Designing an antibody Fv against a Pseudomonas prophage protein

The target is a protein from the Pseudomonas prophage PssSM-03, or possibly one domain of it, and the binder is an antibody Fv.

Target sequence: MNKPFDIALFLSGVLTGSKAAQQRHLRQARTMQAAIQQRWQRDNPWSWQPKHLRWFLNQHLKDHSDATRYYYRLTAQLIWKRLGR

Starting design: VH: QVQLVQSGAEVKKPGASVKVSCKASGYTSTDYIAHWVRQAPGQGLEWMGRILPGDGDTKYAPRLQDRVTMTRDTSTSTVYMELSSLRSEDTAVYYCARDGDKSDRLYWGQGTTVTVSS VL: DVVMTQSPLSLPVTLGQPASISCKSSQSNLVLEFLIVRHWFQQRPGQSPRRLIYKDNEPDSGVPDRFSGSGSGTDFTLKISRVEAEDVGVYYCMQENVDSATFGQGTRLEIK

Here is the predicted structure of the unmutated complex.
Amino acid sequence: MNKPFDIALFLSGVLTGSKAAQQRHLRQARTMQAAIQQRWQRDNPWSWQPKHLRWFLNQHLKDHSDATRYYYRLTAQLIWKRLGR
Amino acid sequence: QVQLVQSGAEVKKPGASVKVSCKASGYTSTDYIAHWVRQAPGQGLEWMGRILPGDGDTKYAPRLQDRVTMTRDTSTSTVYMELSSLRSEDTAVYYCARDGDKSDRLYWGQGTTVTVSS
Amino acid sequence: DVVMTQSPLSLPVTLGQPASISCKSSQSNLVLEFLIVRHWFQQRPGQSPRRLIYKDNEPDSGVPDRFSGSGSGTDFTLKISRVEAEDVGVYYCMQENVDSATFGQGTRLEIK
């Protein structure tokens, strides 16, 4: 039985803000993980490239409000910060 | 219809603090972004920071980070900006601005004039 | 950190003629360009600002089609195809990074 990559542990070193804000980042990161896995067969952020995050923000969320896309941009930046790139 | 109403004008002495409020109506979601922008007389716009009213998350302009605090009261649909250790260069009109529902339109409050003079 | 430089700072234009305002960002760290969003704002005399263009080239609701935006790299431009009297005011570019934002100095558009 394959487990999804533990994205919550992955982000644990870079989460900031209130407990509620941290939980939002984790929920959004799991949503991003599921979508990128479905589209690209990549559930491990260490294998993600800029095109995966760009696709998620610009195409997957194209019908969402500017606020929703902004919230996910914050989470995408945390993921990228954790990757060290 | 979305409407943002700010608190009234204030006159302060150097070293004091000011807290400006911005109350929203016509919104149906707490996932909006609230920004604070100020404009000194005859000058351009300066972004001060933003708050996410749903969870209270904040980011501030680096120039102001030591002196600005943004908070919200979800029960009254109100966000606040407090600026401490006021100086004469803090004299400005202070605006709140918030994203609109589905229209991808940014709404602005009427502005609050804060005057800092000795 | 990011510096936004607008040109021109003063723009006298004859009614009915085109106008163009450019903006350049200093871009000190370009990790992910798609996380950077750039806008144009208009402030008419005595009014609160309003956003004209979202994300380089998307007009906000209610913005006349004579306004258009474009951008590439660190440069982006606002164009008004035919200036009308109601277009008098100050125009600001703005770049939104993930955790900060910066306005340009403004361009004062006047009818000559």

All structures here are modeled, so every effect on binding is a prediction and not a measurement. Residues are numbered sequentially along each chain, not by an antibody scheme. Binder residues are marked heavy or light, and each variant is compared with the parent sequence, the best design up to that point.

The starting design sits on a mostly helical surface. Heavy Ile33, Arg50 and Leu52 gather around target Tyr70, while heavy Asp55 forms a salt bridge with target Arg24. From CDR-L1, light Phe34 lies against target Pro50, Leu53, Arg54 and Leu57, and light Leu35 meets target Arg73 and Gln77. CDR-L3 also reaches target Arg73, and light Arg51 in the framework pairs with target Asp66.

1. Heavy Ile33Ala shortens a CDR-H1 side chain that rests on target Ala67 and Tyr70. The edit is predicted to weaken binding and is dropped. Alanine makes no lasting target contact, and the backbone hydrogen bond from heavy Tyr32 to target Tyr71 disappears. The bulk of isoleucine probably both covers this patch and steadies the loop.

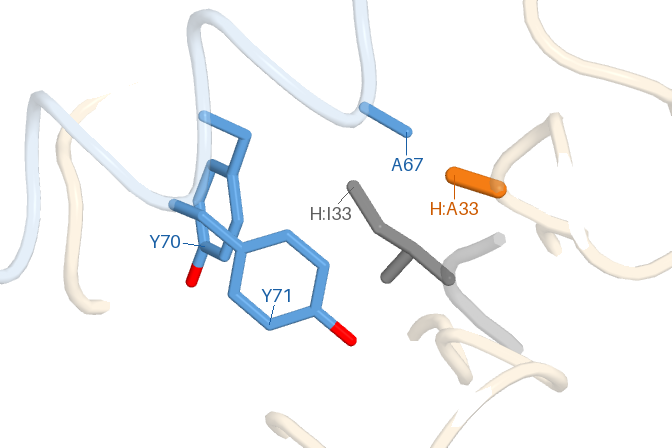
Heavy Ile33Ala beside target Ala67, Tyr70 and Tyr71, with the old side chain gray, the new one orange and target residues blue. The close-ups each come from a single predicted structure, whose polar contacts are dashed; the discussion ignores those that don't recur across predictions.

2. Light Glu96Asp removes a methylene from a CDR-L3 residue that touches target Tyr70 and forms a salt bridge with target Arg73. The variant is a better predicted binder and becomes the parent sequence. Aspartate keeps the salt bridge but gives up the tyrosine contact. The shorter acid may hold the arginine with less flexibility to lose, although the contacts alone do not explain the gain.

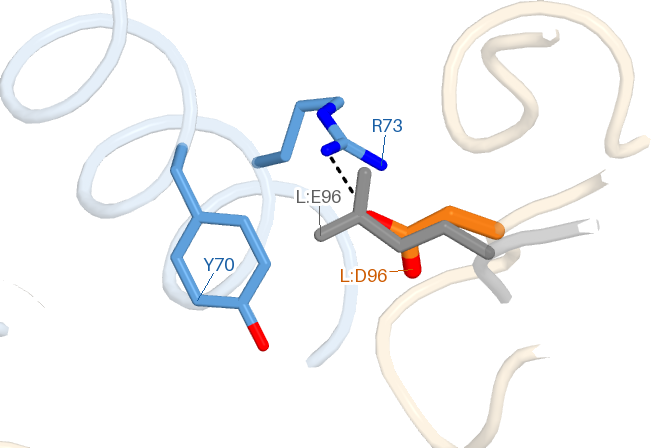
Light Glu96Asp with target Tyr70 and Arg73.

3. Light Leu35His replaces a leucine that, in this parent, lies against target Ala76 and Gln77 and makes a backbone hydrogen bond to target Arg73. The calculation strongly disfavors it, so leucine stays. Histidine retains only the Gln77 contact. Nearby, light Leu32 leaves target Trp80, and light Phe34 leaves target Pro50 and Arg54, suggesting that the flat, polar ring unseats part of CDR-L1.

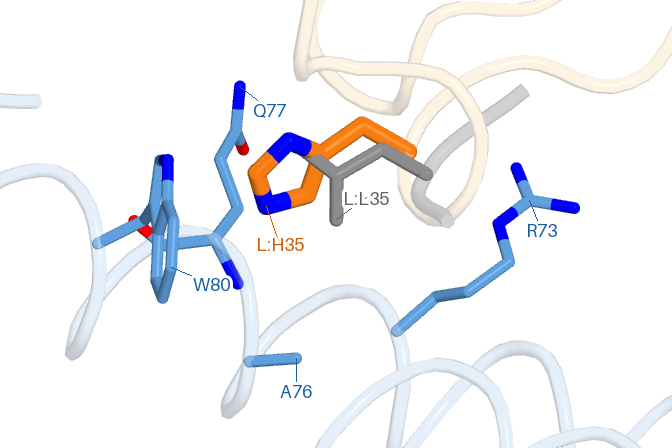
Light Leu35His with target Arg73, Ala76, Gln77 and Trp80.

4. Light Val98Pro puts a ring into CDR-L3 where valine contacts target Arg73, Leu74 and Gln77. It is predicted to be tolerated but brings no gain, and the parent sequence is unchanged. Proline still meets target Leu74 and Gln77, which may be enough nonpolar contact here, even though light Tyr54 and Lys55 lose hydrogen bonds to target Arg69 and Asn58, respectively.

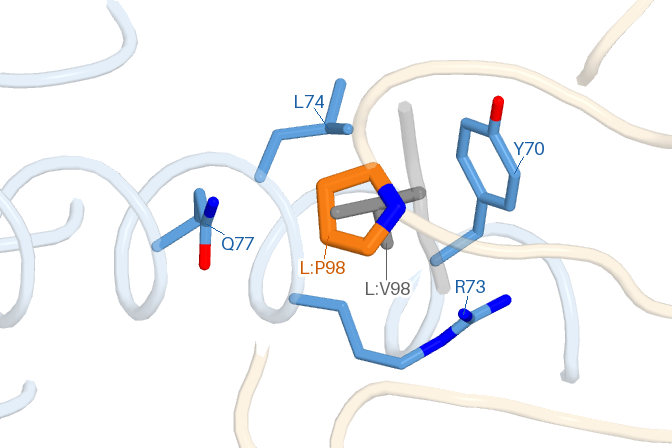
Light Val98Pro with target Tyr70, Arg73, Leu74 and Gln77.

5. Light Leu35Gln substitutes a polar amide for the leucine resting on target Ala76 and Gln77. This variant is a far poorer predicted binder and is set aside. The backbone hydrogen bond to target Arg73 survives, but the packing does not. The position therefore seems to depend on the fit of its side chain, for which the backbone bond cannot compensate.

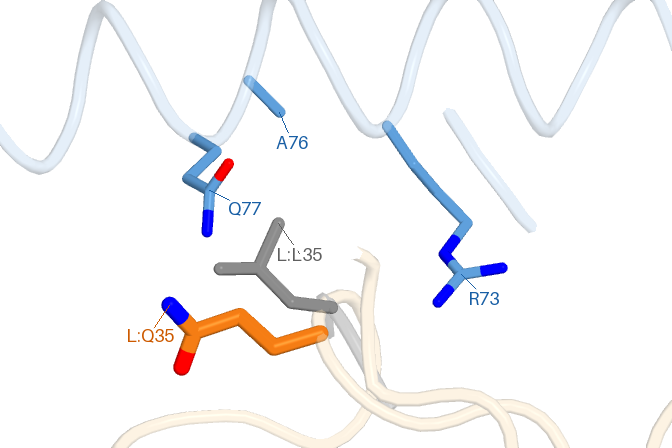
Light Leu35Gln with target Arg73, Ala76 and Gln77.

6. Light Asp99Gly removes a CDR-L3 side chain that hydrogen-bonds to target Gln77. Binding is predicted to weaken, and aspartate is retained. Glycine has no stable contact with the target, and light Tyr54 loses its hydrogen bond to target Arg69. The missing polar contacts, perhaps along with a looser loop, are the likely cause.

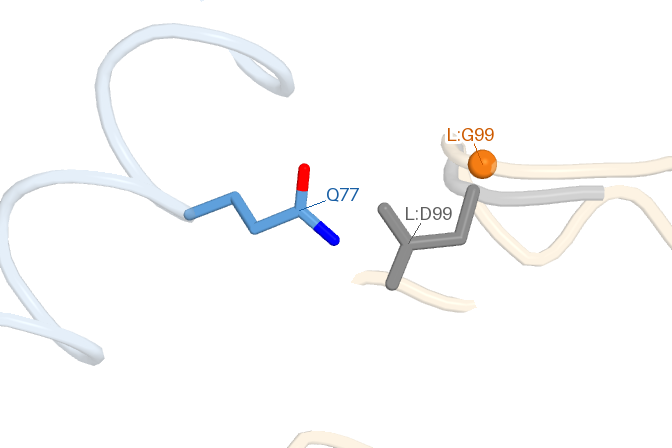
Light Asp99Gly with target Gln77.

7. Light Leu35Asp places a short acid where leucine touches target Ala76 and Gln77 and bonds through the backbone to target Arg73. The edit is predicted to be severely damaging and is discarded. The complex cannot be modeled reliably, so no new contacts can be described. One possibility is that burying a charge in place of leucine costs more than the nearby arginine can repay.

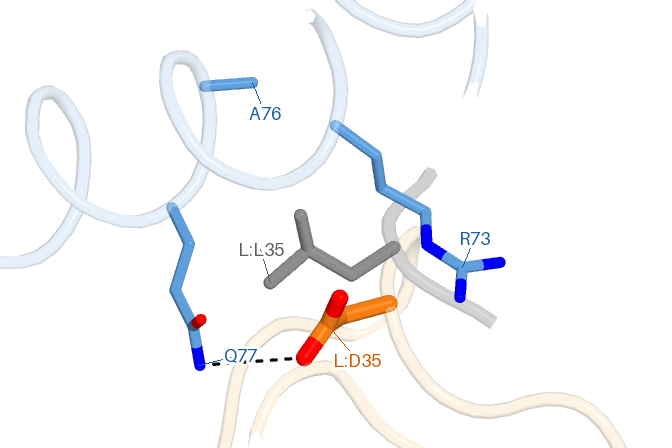
Light Leu35Asp with target Arg73, Ala76 and Gln77.

8. Light Val98Asp introduces a charge where valine fits against target Arg73, Leu74 and Gln77. It is disfavored by the calculation, and valine remains. Aspartate touches only target Gln77 and forms no salt bridge with the arginine. Small contacts appear elsewhere, but heavy Arg50 stops packing against target Tyr70, and light Tyr54 parts from target Arg69. A carboxylate probably suits the surface around target Leu74 poorly.

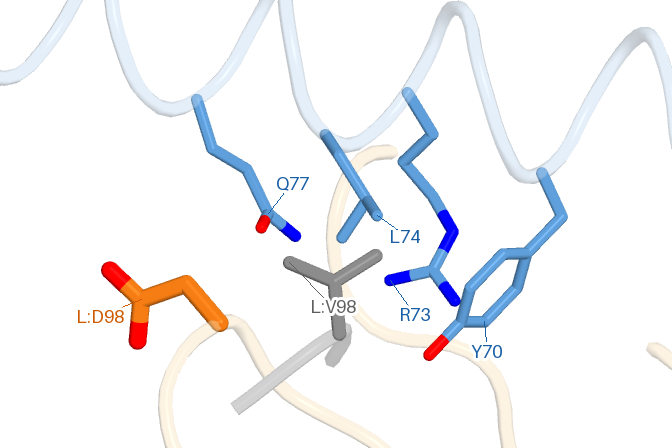
Light Val98Asp with target Tyr70, Arg73, Leu74 and Gln77.

9. Light Val31Glu puts an acid in place of a CDR-L1 valine that leans on target Trp80. This edit is predicted to be advantageous and joins light Glu96Asp in the parent sequence. Glutamate hydrogen-bonds to the tryptophan and forms a salt bridge with target Arg85. These gains apparently outweigh losses at target Arg69 and Asn58 and a close approach of like charges between heavy Asp99 and target Asp66.

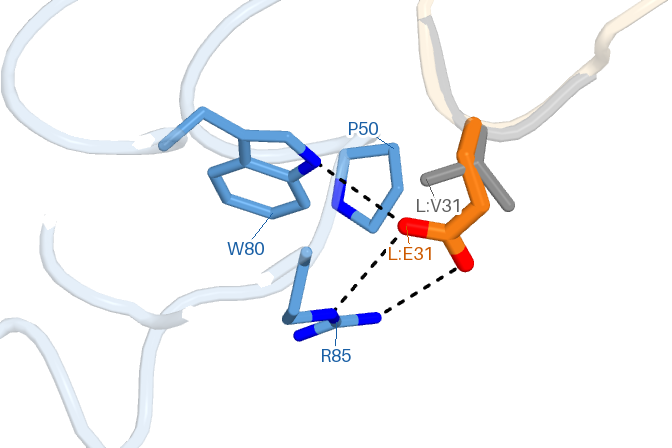
Light Val31Glu with target Pro50, Trp80 and Arg85.

10. Light Val98Pro is now made in the new parent sequence, where valine touches target Tyr70 as well as Arg73, Leu74 and Gln77. This time the variant is a poorer predicted binder, and it is not kept. Proline again reaches only target Leu74 and Gln77, while light Phe34 loses packing against target Ala76 and light Leu35 against target Arg73. Valine may simply contribute more in this background, so an edit that was neutral before now has a cost.

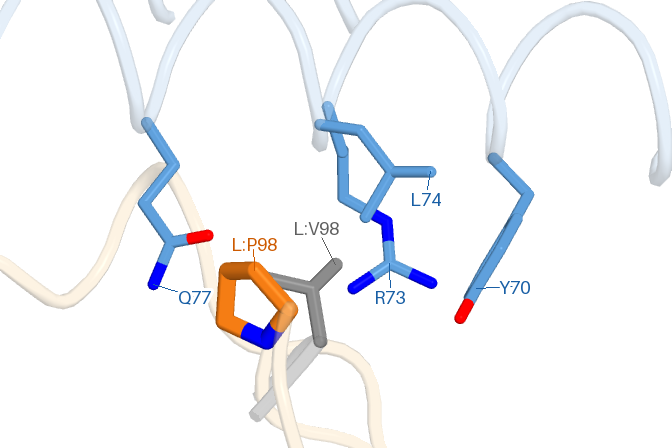
Light Val98Pro among target Tyr70, Arg73, Leu74 and Gln77.

11. Light Leu35Trp enlarges the side chain that now sits against target Arg73 and Gln77. Predicted binding weakens greatly, and the parent sequence stands. Tryptophan preserves those contacts and the backbone hydrogen bond, and it adds target Trp80. Despite further gains elsewhere, light Glu31 loses its salt bridge to target Arg85, and light Asp96 its backbone hydrogen bond to target Arg73. The large ring may displace its neighbors, showing that added contact need not mean a better fit.

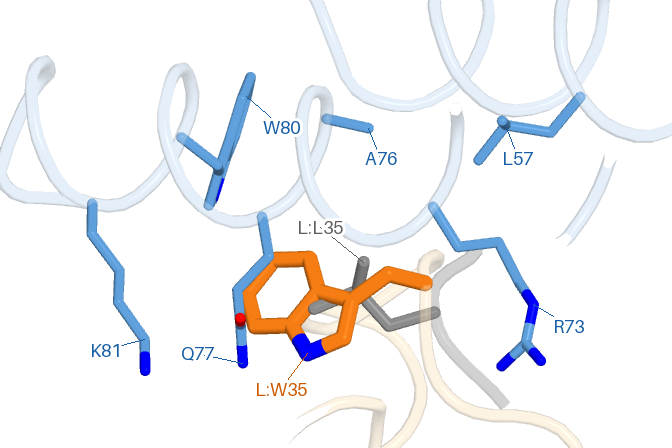
Light Leu35Trp with target Leu57, Arg73, Ala76, Gln77, Trp80 and Lys81.

12. Heavy Asp31Tyr replaces a CDR-H1 aspartate that only grazes target Ala67 and Tyr71. The calculation is indifferent to this edit, so it is not carried forward. The new ring settles against target Tyr71 without changing other contacts. The position probably lies too near the rim of the interface for that packing to matter much.

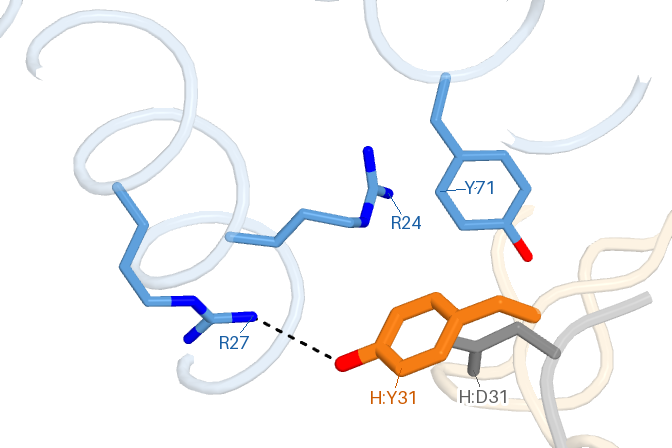
Heavy Asp31Tyr with target Arg24, Arg27 and Tyr71.

13. Light Phe34Tyr adds a hydroxyl to a ring surrounded by target Pro50, Leu53, Arg54, Leu57, Ala76 and Trp80. It is predicted to be highly damaging, and phenylalanine is kept. Tyrosine no longer touches target Leu57 or Ala76, and the salt bridge from light Glu31 to target Arg85 breaks. This largely hydrophobic pocket seems unable to accommodate the hydroxyl without shifting the ring.

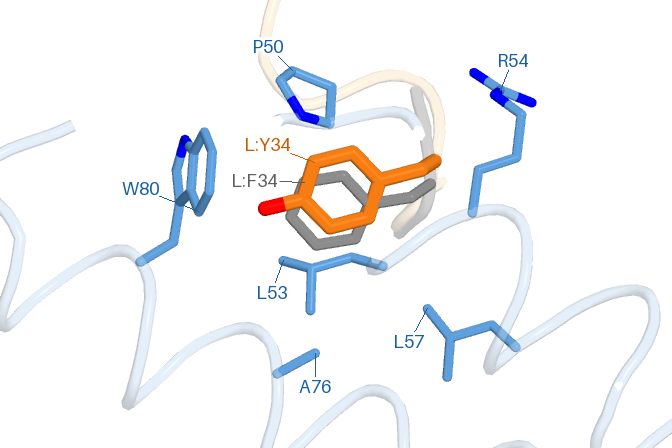
Light Phe34Tyr with target Pro50, Leu53, Arg54, Leu57, Ala76 and Trp80.

14. Heavy Leu52Tyr brings an aromatic ring to CDR-H2, where leucine contacts target Tyr71. The variant is strongly disfavored by the calculation and is dropped. Tyrosine keeps that contact and adds a hydrogen bond to target Arg24. However, heavy Tyr32 loses its backbone hydrogen bond to target Tyr71, heavy Ile33 leaves target Ala67, and light Phe34 leaves target Ala76. The extra bulk plausibly pushes CDR-H1 off its site.

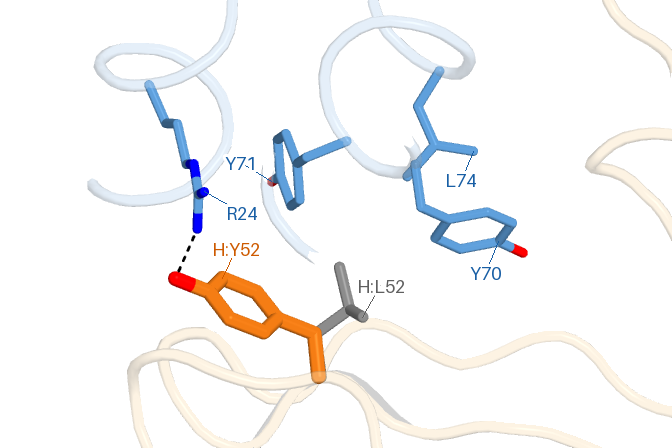
Heavy Leu52Tyr with target Arg24, Tyr70, Tyr71 and Leu74.

15. Heavy Asp31Met exchanges the aspartate skimming target Ala67 and Tyr71 for a flexible, nonpolar side chain. It is predicted to be tolerated without benefit, leaving the parent sequence as it is. Both the methionine and heavy Ile33 gain packing against target Tyr71. As with tyrosine here, extra contact at this edge appears to be worth little.

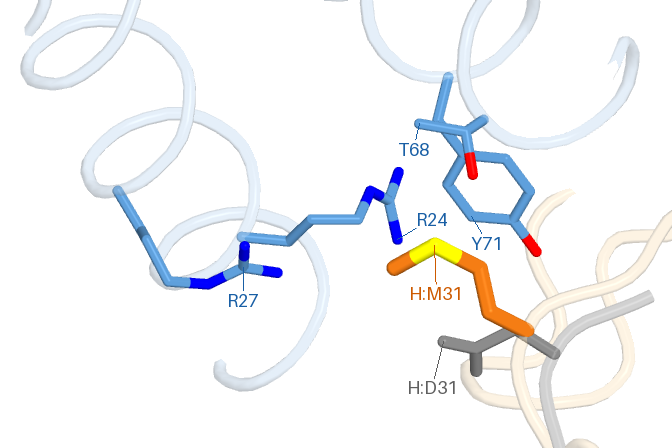
Heavy Asp31Met with target Arg24, Arg27, Thr68 and Tyr71.

The best design overall carries light Glu96Asp and light Val31Glu. It is a far better predicted binder than the starting design, and its interface is modeled with confidence.

Final design: VH: QVQLVQSGAEVKKPGASVKVSCKASGYTSTDYIAHWVRQAPGQGLEWMGRILPGDGDTKYAPRLQDRVTMTRDTSTSTVYMELSSLRSEDTAVYYCARDGDKSDRLYWGQGTTVTVSS VL: DVVMTQSPLSLPVTLGQPASISCKSSQSNLELEFLIVRHWFQQRPGQSPRRLIYKDNEPDSGVPDRFSGSGSGTDFTLKISRVEAEDVGVYYCMQDNVDSATFGQGTRLEIK

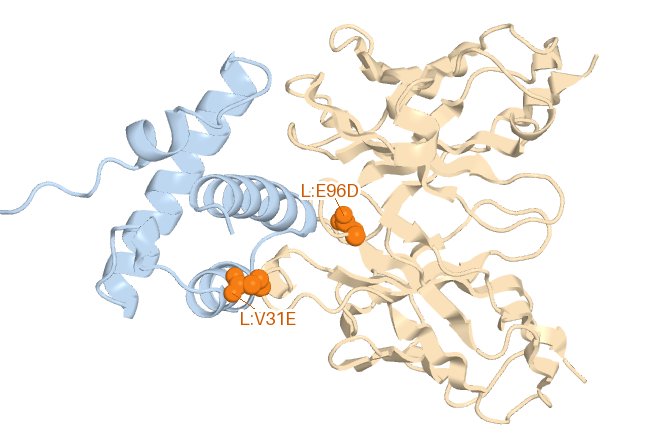
The final complex, with the target pale blue, the binder pale orange and the side chains changed by light Val31Glu and Glu96Asp as orange spheres.

Against this target, the predictions favor closely fitted nonpolar side chains flanked by well-placed acids. The nonpolar contacts come from light Phe34 in the pocket near target Leu57 and Ala76, light Leu35 against target Arg73 and Gln77, light Val98 beside target Leu74, and heavy Ile33 and Leu52 on target Tyr70 and Tyr71. The favored acids are light Glu31, reaching target Trp80 and Arg85, the short light Asp96 at target Arg73, and light Asp99 at target Gln77. Heavy position 31 accepts tyrosine or methionine but gains nothing from either.

The predictions argue against trimming heavy Ile33 or light Asp99, adding a hydroxyl to light Phe34, or putting polar side chains at light 35. They also disfavor large aromatics at light 35 or heavy 52, even when these add contacts. At light 98 they disfavor aspartate, and proline is neutral at best.